# Swapping residues in a nanobody against a DUF4258 protein

The target was a DUF4258 domain-containing protein from Exiguobacterium. Its modelled binding site combined a helical surface with neighbouring strands and loops.

Target sequence: MKQSTIINRRKSALKRRISLINLTNDINFKRCIATNHAIVRFIERINPQACRITADHAIQHAFKNAEYVGRHVNEAGEPSRVYRNGALIMRLALHENVVITVFAK

Starting binder, a 125-residue nanobody: QVQLQESGGGLVQPGGSLRLSCAASGFTSGPFAMGWFRQAPGKEREFVAASARYLGKTNYADSVKGRFTISTDNAKNTVYLQMNSLNSGDTAVYYCAASTNFFLELDDESKYKYWGQGTQVTVSS

Predicted complex (target, then binder):
């Protein structure tokens, strides 16, 4: 129980730092951070020949020119923001410009 | 303001070659895709070739495969079209087109928002 409290404090501090960085970036530069999951999904769904660096750059380039579509709530009740650049759909964390996953339509 | 500037058109004999260039300027980020379309007198504009970043993909119209080669210099936001073994059916105005939007079907004209003024290619015996 005391160990879980310490772990929760560390997770909360990290989340606050990420939120502050993303808010600043969102206001000034329309930039994002792609999660490992989003990068893997880009490679799986969009370009199987891409390396991770190429996938990361593609997600960042797509987000910079993307338009906001709305919010989405997954089956676990977790909310996200949805952005679109043409055929590329990007789901982001609710309060940070962190791209959680991507897919093409 | 976005501008696409074509060059390299002209008159050429059948079997000859030309190289078209198109330089894009005014994009905040470079375009996602650039390509070439052409329109002969009395015909609808048709797809020739296109290249997209991040997809590892180029696409050619069947009528030009093996004769035309598209290439890009992404640092200069420039696309090239090397046209070899030209014949009279290649006579047309060639248009450069570009998109900032991500899309998969590179031959879909409706996905290209930005267009050049065109350059004339005439293949005359």
């Amino acid at each position: 129980m005391k160990q879980s409290t310490i772990i929760n404090r560390r997770k909360s501090a990290l989340k606050r730092r990420i939120s502050l960085i993303n808010l600043t970036n969102d206001i000034n530069f329309k930039r994002c951070i792609a999660t490992n999951h989003a990068i893997v999904r880009f490679i799986e769904r969009i370009n199987p020949q891409a390396c991770r660096i190429t996938a990361d750059h593609a997600i960042q380039h797509a987000f910079k020119n993307a338009e906001y579509v709305g919010r989405h709530v997954n089956e676990a009740g977790e909310p996200s923001r949805v952005y679109r650049n043409g055929a590329l759909i990007m789901r982001l964390a609710l309060h940070e410009n962190v791209v959680i996953t991507v897919f093409a339509k | 303001q976005v501008q696409l500037q074509e060059s390299g058109g002209g008159l050429v004999q059948p079997g000859g070659s030309l190289r078209l260039s198109c330089a894009a300027s005014g994009f905040t980020s470079g375009p996602f895709a650039m390509g070439w379309f052409r329109q002969a007198p009395g015909k609808e504009r048709e797809f020739v070739a296109a290249s997209a970043r991040y997809l590892g993909k180029t696409n050619y119209a069947d009528s030009v495969k093996g004769r035309f080669t598209i290439s890009t210099d992404n640092a200069k936001n420039t696309v090239y079209l090397q046209m070899n073994s030209l014949n009279s059916g290649d006579t047309a105005v060639y248009y450069c087109a570009a998109s900032t939007n991500f899309f998969l079907e590179l031959d879909d004209e409706s996905k290209y928002k930005y267009w050049g003024q065109g350059t004339q290619v005439t293949v005359s015996s």

Nothing was measured at the bench: all structures and binding effects were computed. Numbering runs sequentially along each chain, without an antibody scheme.

All of the binder's recognition loops (CDRs) initially met the target. Gly30 in CDR1 and Arg53 and Tyr54 in CDR2 gathered around target His61 on a helix, while Phe102 in CDR3 lay against target Phe42, Ile46, Asn85 and Leu88. Each mutant was made from the best binder so far, called the template.

## Arg53→Lys, Leu55→Phe and Phe102→Leu

The computed result for these swaps was far weaker binding than the template's. Binder Arg53 had rested against target His61, Leu55 had grazed target Ile46 and Asn47, and Phe102 had occupied a largely hydrophobic patch. The mutant could not be placed reliably, and no single swap could be blamed.

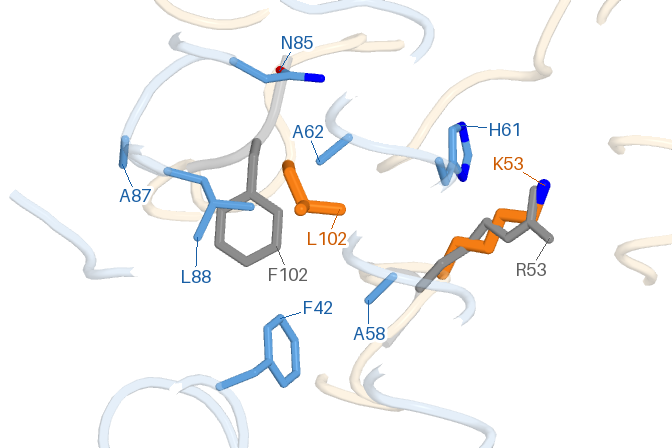
Phe102→Leu and Arg53→Lys are overlaid on the template's pose near target Phe42, His61 and Leu88, with old side chains gray, new ones orange and target residues blue. These views use one predicted model apiece and draw its polar contacts as dashes; the text counts only contacts that most of the models share.

## Ser29→Leu, Tyr54→Ala and Phe102→Gln

Relative to the template, these swaps greatly weakened the predicted association. Binder Ser29 had been peripheral, but Tyr54 had covered target His57, Ala58 and His61. Removing its ring along with that of Phe102 probably cost much buried surface, although no dependable pose emerged to confirm this.

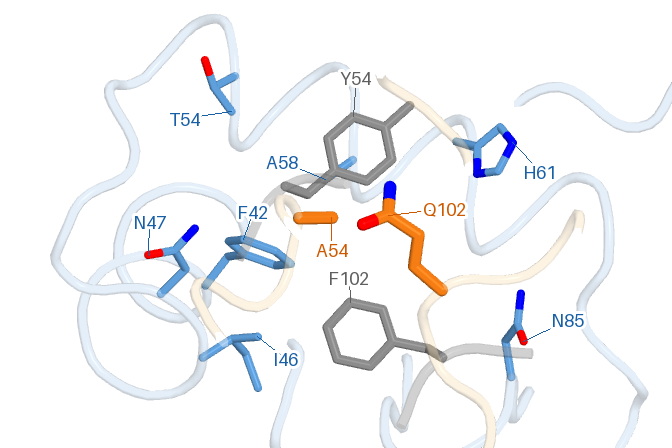
Tyr54→Ala and Phe102→Gln appear with target Phe42, Ile46, Ala58 and His61.

## Tyr54→His

Against the template, the Tyr54→His mutant was predicted to bind far more weakly. Besides lying along the helix, the tyrosine had hydrogen-bonded to target His61 and, through backbone, to target Asn47. The new contacts were uncertain, but histidine's smaller, more polar ring apparently could not reproduce that fit.

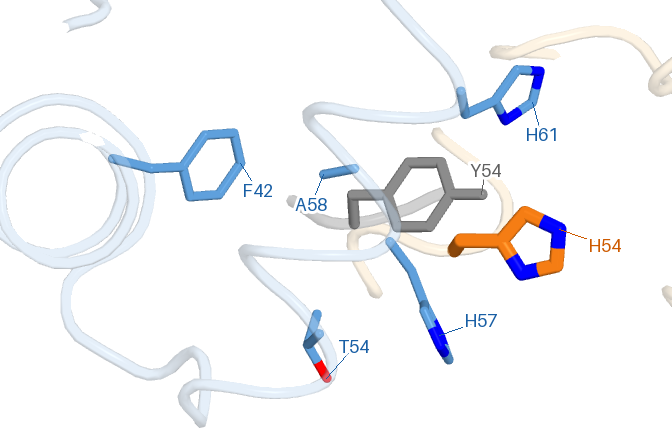
Tyr54→His is overlaid on the template's pose beside target His57, Ala58 and His61.

## Ser29→Arg, Leu55→Asp and Phe102→Met

These swaps probably left the binder holding much less tightly, according to the model, which found no convincing pose. They put charges at the interface rim and replaced the CDR3 ring with a flexible chain. Any of these changes could have contributed.

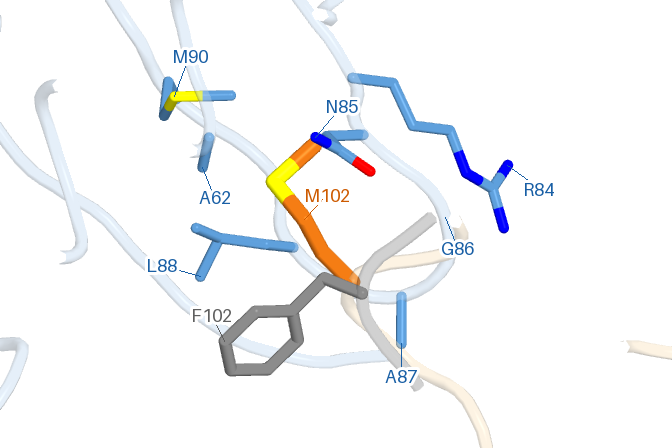
Phe102→Met is overlaid on the template's pose near target Asn85, Ala87 and Leu88.

## Leu55→Ser

For Leu55→Ser, the calculation gave far weaker binding. This CDR2 leucine had only brushed target Ile46 and Asn47, and the mutant's placement was uncertain, so contacts did not explain the size of the loss. A nonpolar side chain here may have supported the loop carrying binder Tyr54.

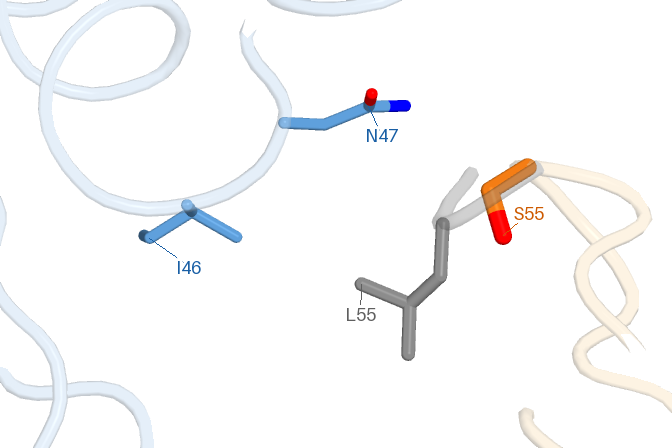
Leu55→Ser is overlaid on the template's pose beside target Ile46 and Asn47.

## Arg53→Lys, Leu55→Tyr and Gly56→Ser

Compared with the template, these CDR2 swaps sharply weakened the modelled association, leaving no trustworthy pose. Lysine lacked the flat guanidinium group of the arginine that had met target His61. Tyrosine added bulk, and serine restricted a glycine backbone near target Asn47, but their effects could not be separated.

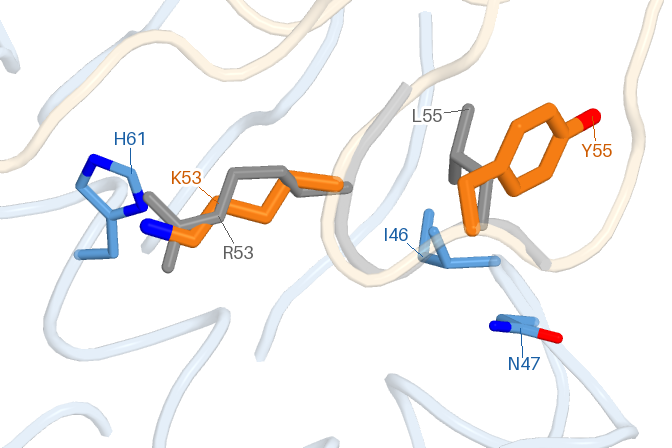
Leu55→Tyr and Arg53→Lys appear with target Ile46, Asn47 and His61.

## Phe102→Leu

The Phe102→Leu mutant and the template were predicted to bind about equally. Leucine lost the ring's packing against target Phe42, Ile46, Asn85 and Leu88, but kept the backbone hydrogen bonds to target Asn85 and Ala87. Perhaps in compensation, binder Phe32 settled against target His61 and Ala62, and binder Asn101 against target Gly86.

The swap was not kept. It did suggest that the first mutant's loss had involved its CDR2 swaps.

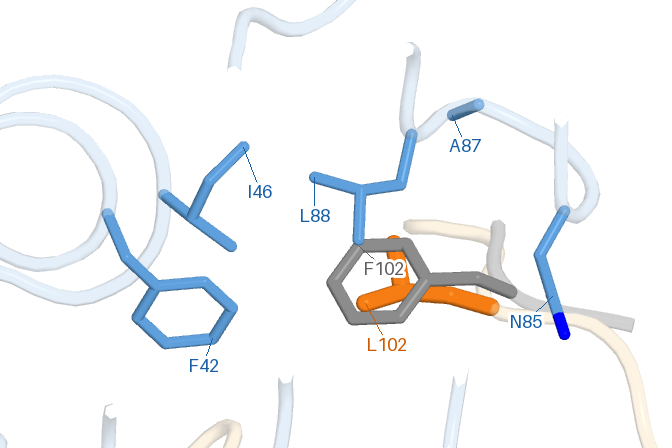
Phe102→Leu appears with target Phe42, Ile46, Asn85, Ala87 and Leu88.

## Ser29→Val, Asn101→Ser and Phe102→Thr

Together, these swaps were expected to leave the binder far less tightly bound. Binder Ser29 and Asn101 had made only glancing contact, so losing the well-packed Phe102 was the likeliest cause. Without a reliable pose, that remained a guess.

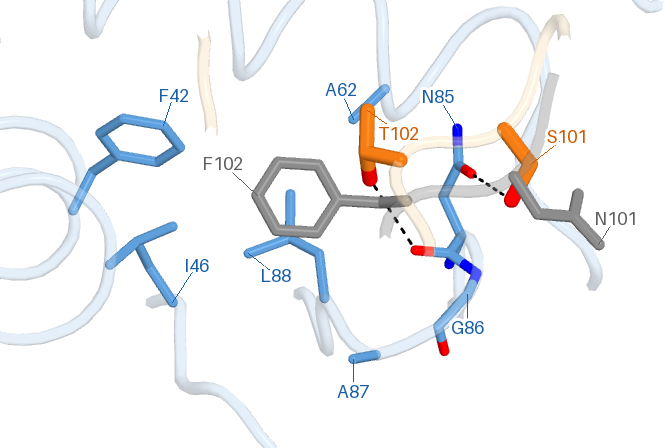
Phe102→Thr and Asn101→Ser appear with target Phe42, Asn85, Gly86 and Leu88.

## Phe102→Asp

The prediction for Phe102→Asp was far weaker binding, with no settled pose. A short, charged side chain replaced the ring beside target Phe42, Ile46 and Leu88. Stripping water from a carboxylate is costly, and these nonpolar neighbours probably offered little in return.

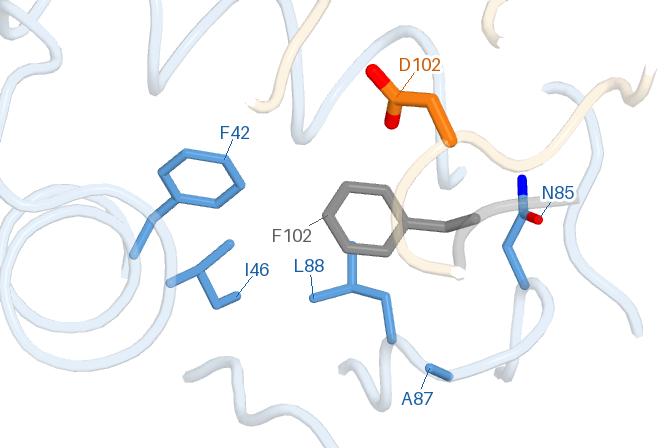
Phe102→Asp is overlaid on the template's pose near target Phe42, Ile46 and Leu88.

## Ala52→Gly

Relative to the template, Ala52→Gly strengthened the predicted association. Neither residue at this CDR2 position touched the target steadily. Elsewhere, binder Phe32 gained packing against target His61 and Ala62, and binder Ser29 against His61, while binder Arg53 lost its own. Removing a methyl group may have let the loops settle differently around the helix. This mutant became the template.

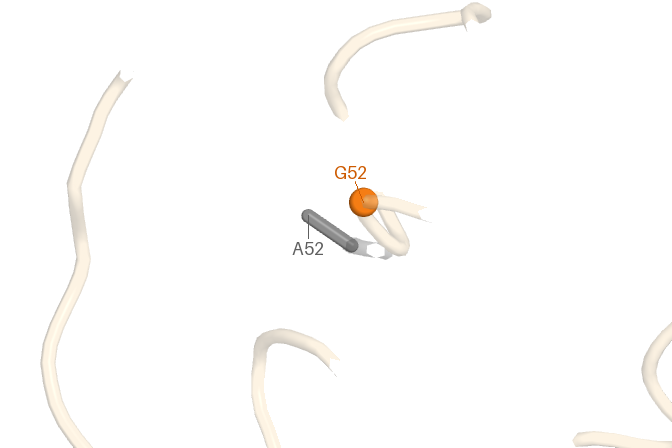
Ala52→Gly appears with no target residue close enough to draw.

## Phe102→Thr

Set against the new template, the Phe102→Thr mutant bound far more weakly in the model. Phenylalanine had nestled against target Ile46, Asn85, Ala87 and Leu88, whereas threonine's contacts could not be assigned. Since leucine had been tolerated earlier, threonine was probably too short or too polar.

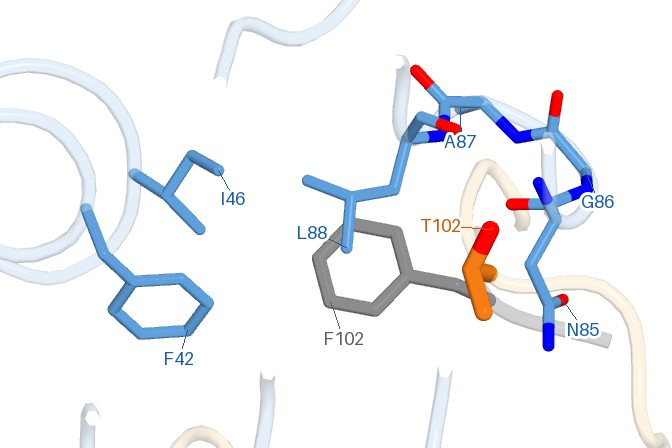
Phe102→Thr is overlaid on the template's pose near target Ile46, Asn85, Ala87 and Leu88.

## Phe32→Leu, Leu55→Ile and Asn101→Gly

These swaps probably left the binder holding more tightly, the model indicated. Binder Leu32 preserved the packing against target His61 and Ala62, while Ile55 and Gly101 merely skimmed target Asn47 and Asn85, respectively.

The gains lay nearby: binder Thr100 now leaned on target Asn65 and made a backbone hydrogen bond to target Asn85, and binder Arg53 returned to target His61. Binder Phe102 stopped packing against target Ala87. Glycine's flexibility may have helped its neighbour Thr100 approach, but no swap was tested alone. All three were carried forward.

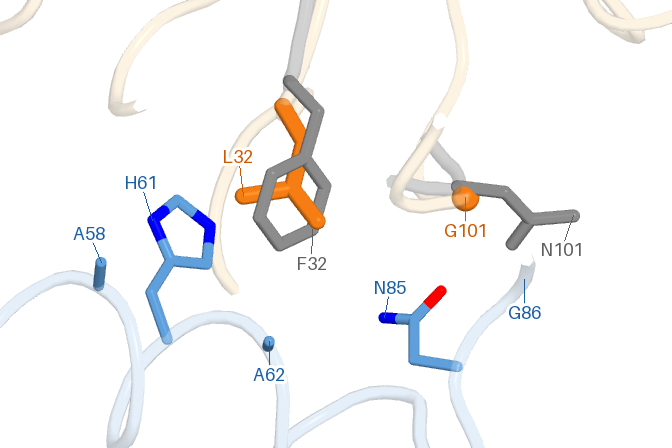
Phe32→Leu and Asn101→Gly appear with target His61, Ala62, Asn85 and Gly86.

## Ser29→Met, Arg53→Asn and Gly56→Ser

Computation gave far weaker binding for this combination, and no clear pose. In the template, binder Ser29 had made a backbone hydrogen bond to target His61 and rested against target Lys64. Enlarging it, shortening Arg53 or stiffening Gly56 could each have disturbed the loops around the helix.

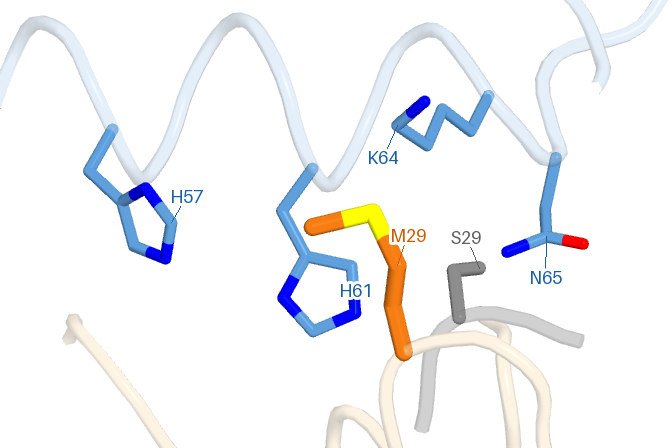
Ser29→Met appears with target His57, His61, Lys64 and Asn65.

## Leu32→Tyr, Tyr54→Gln and Leu104→Asn

Compared with the template, these swaps greatly weakened the computed association. Binder Leu32 and Tyr54 had both pressed against target His61, whereas binder Leu104 had scarcely reached target Ala104. The new contacts were unresolved. Losing Tyr54 was a plausible cause, given the earlier histidine result.

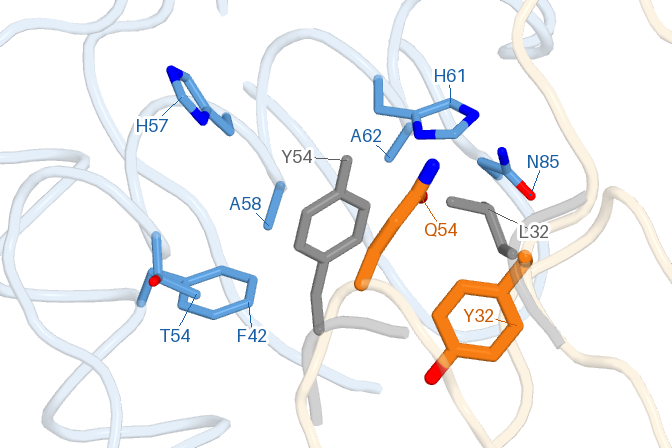
Tyr54→Gln and Leu32→Tyr are overlaid on the template's pose near target His57, Ala58, His61 and Ala62.

## Pro31→Phe

The Pro31→Phe mutant was predicted to bind more weakly than the template. Both residues only grazed target His61, so contacts offered no explanation. Proline's constrained backbone may have helped shape CDR1.

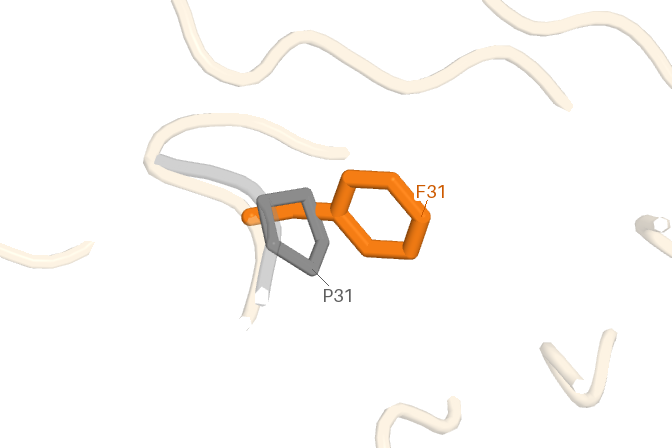
Pro31→Phe appears with no target residue near enough to draw.

## Ser29→Ala, Gly30→Gln and Tyr54→Trp

These swaps were expected to leave the binder much less tightly attached. Binder positions 29 and 30 lost their backbone hydrogen bonds to target His61. Tryptophan still met target His57 and His61, but lacked tyrosine's hydrogen bonds and its contact with target Ala58.

Binder Ile55 picked up a backbone hydrogen bond to target Asn47, yet binder Arg53 and Thr100 lost their packing. The loss seemed to reflect a general loosening along the helix.

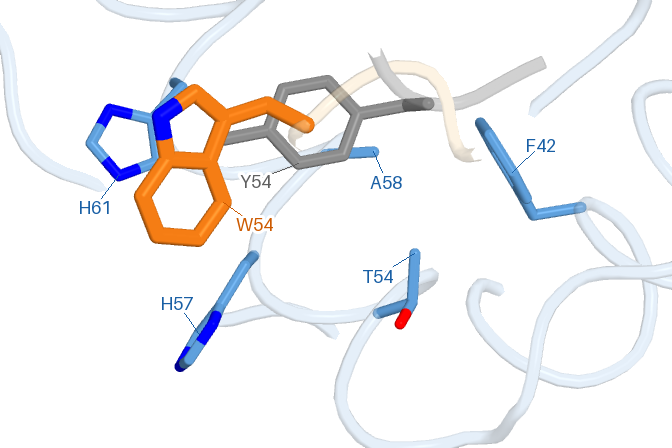
Tyr54→Trp appears with target His57, Ala58 and His61.

## Asp108→Pro

The computed outcome for Asp108→Pro was tighter binding. Neither residue at this CDR3 position made steady contact with the target, so the interface did not explain the gain. Proline may have steadied the loop, or removing a charge may have helped. The swap joined the template.

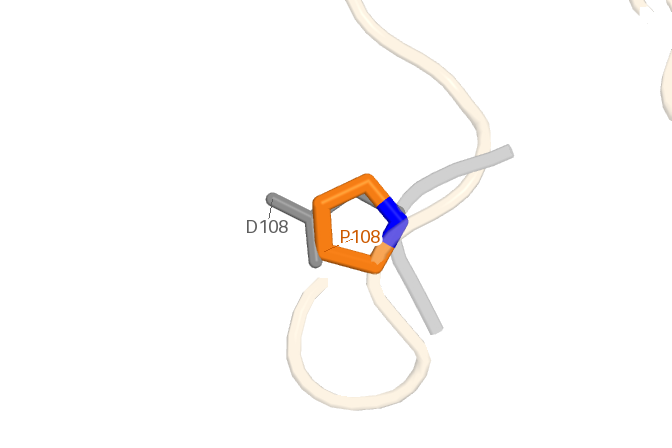
Asp108→Pro appears with no target residue within drawing range.

## Leu32→Val

Relative to that template, Leu32→Val greatly weakened the predicted association. Valine still touched target His61 but no longer reached Ala62, and binder Arg53 lost its packing against His61. Both phenylalanine and leucine had spanned that pair, suggesting that valine was too short.

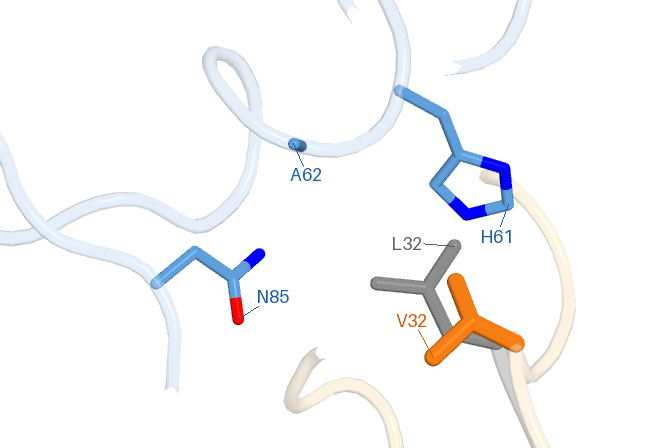
Leu32→Val appears with target His61, Ala62 and Asn85.

## The final design and what this target wants

The best design carried Phe32→Leu, Ala52→Gly, Leu55→Ile, Asn101→Gly and Asp108→Pro. It was predicted to bind far better than the starting nanobody, with a confidently modelled interface.

Final sequence: QVQLQESGGGLVQPGGSLRLSCAASGFTSGPLAMGWFRQAPGKEREFVAASGRYIGKTNYADSVKGRFTISTDNAKNTVYLQMNSLNSGDTAVYYCAASTGFFLELDPESKYKYWGQGTQVTVSS

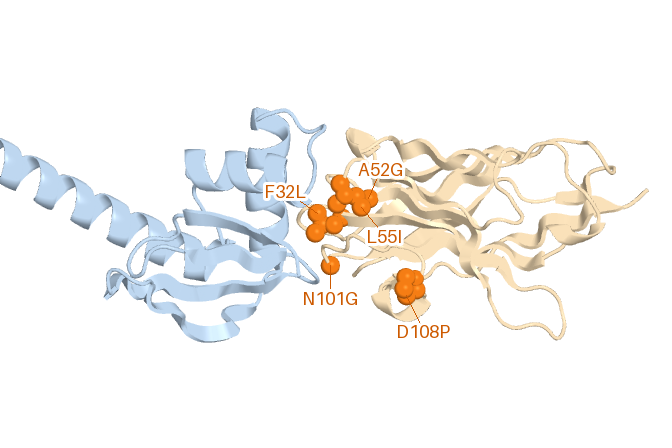
The whole final complex shows the target in pale blue and the binder in pale orange, with side chains changed from the start as orange spheres.

The predictions favored a binder that surrounded target His61. Binder Tyr54 supplied both ring packing and hydrogen bonds, Ser29 and Gly30 made backbone hydrogen bonds, and Arg53 lay alongside. Binder position 32 did best with a hydrophobic side chain long enough to reach target Ala62.

At the target's Phe42, Ile46 and Leu88 patch, they favored a sizeable nonpolar residue at binder position 102: phenylalanine, with leucine comparable in the starting design. Backbone hydrogen bonds to target Asn85 and Ala87 secured this stretch, flanked by binder Thr100 against target Asn65 and binder Phe103 against target Gly86.

In supporting roles, the predictions favored binder Gly52, Pro31 and Pro108, with leucine or isoleucine at 55. The clearest changes to avoid were short polar or charged residues at 102, histidine at 54, serine at 55, valine at 32 and, less severely, phenylalanine at 31.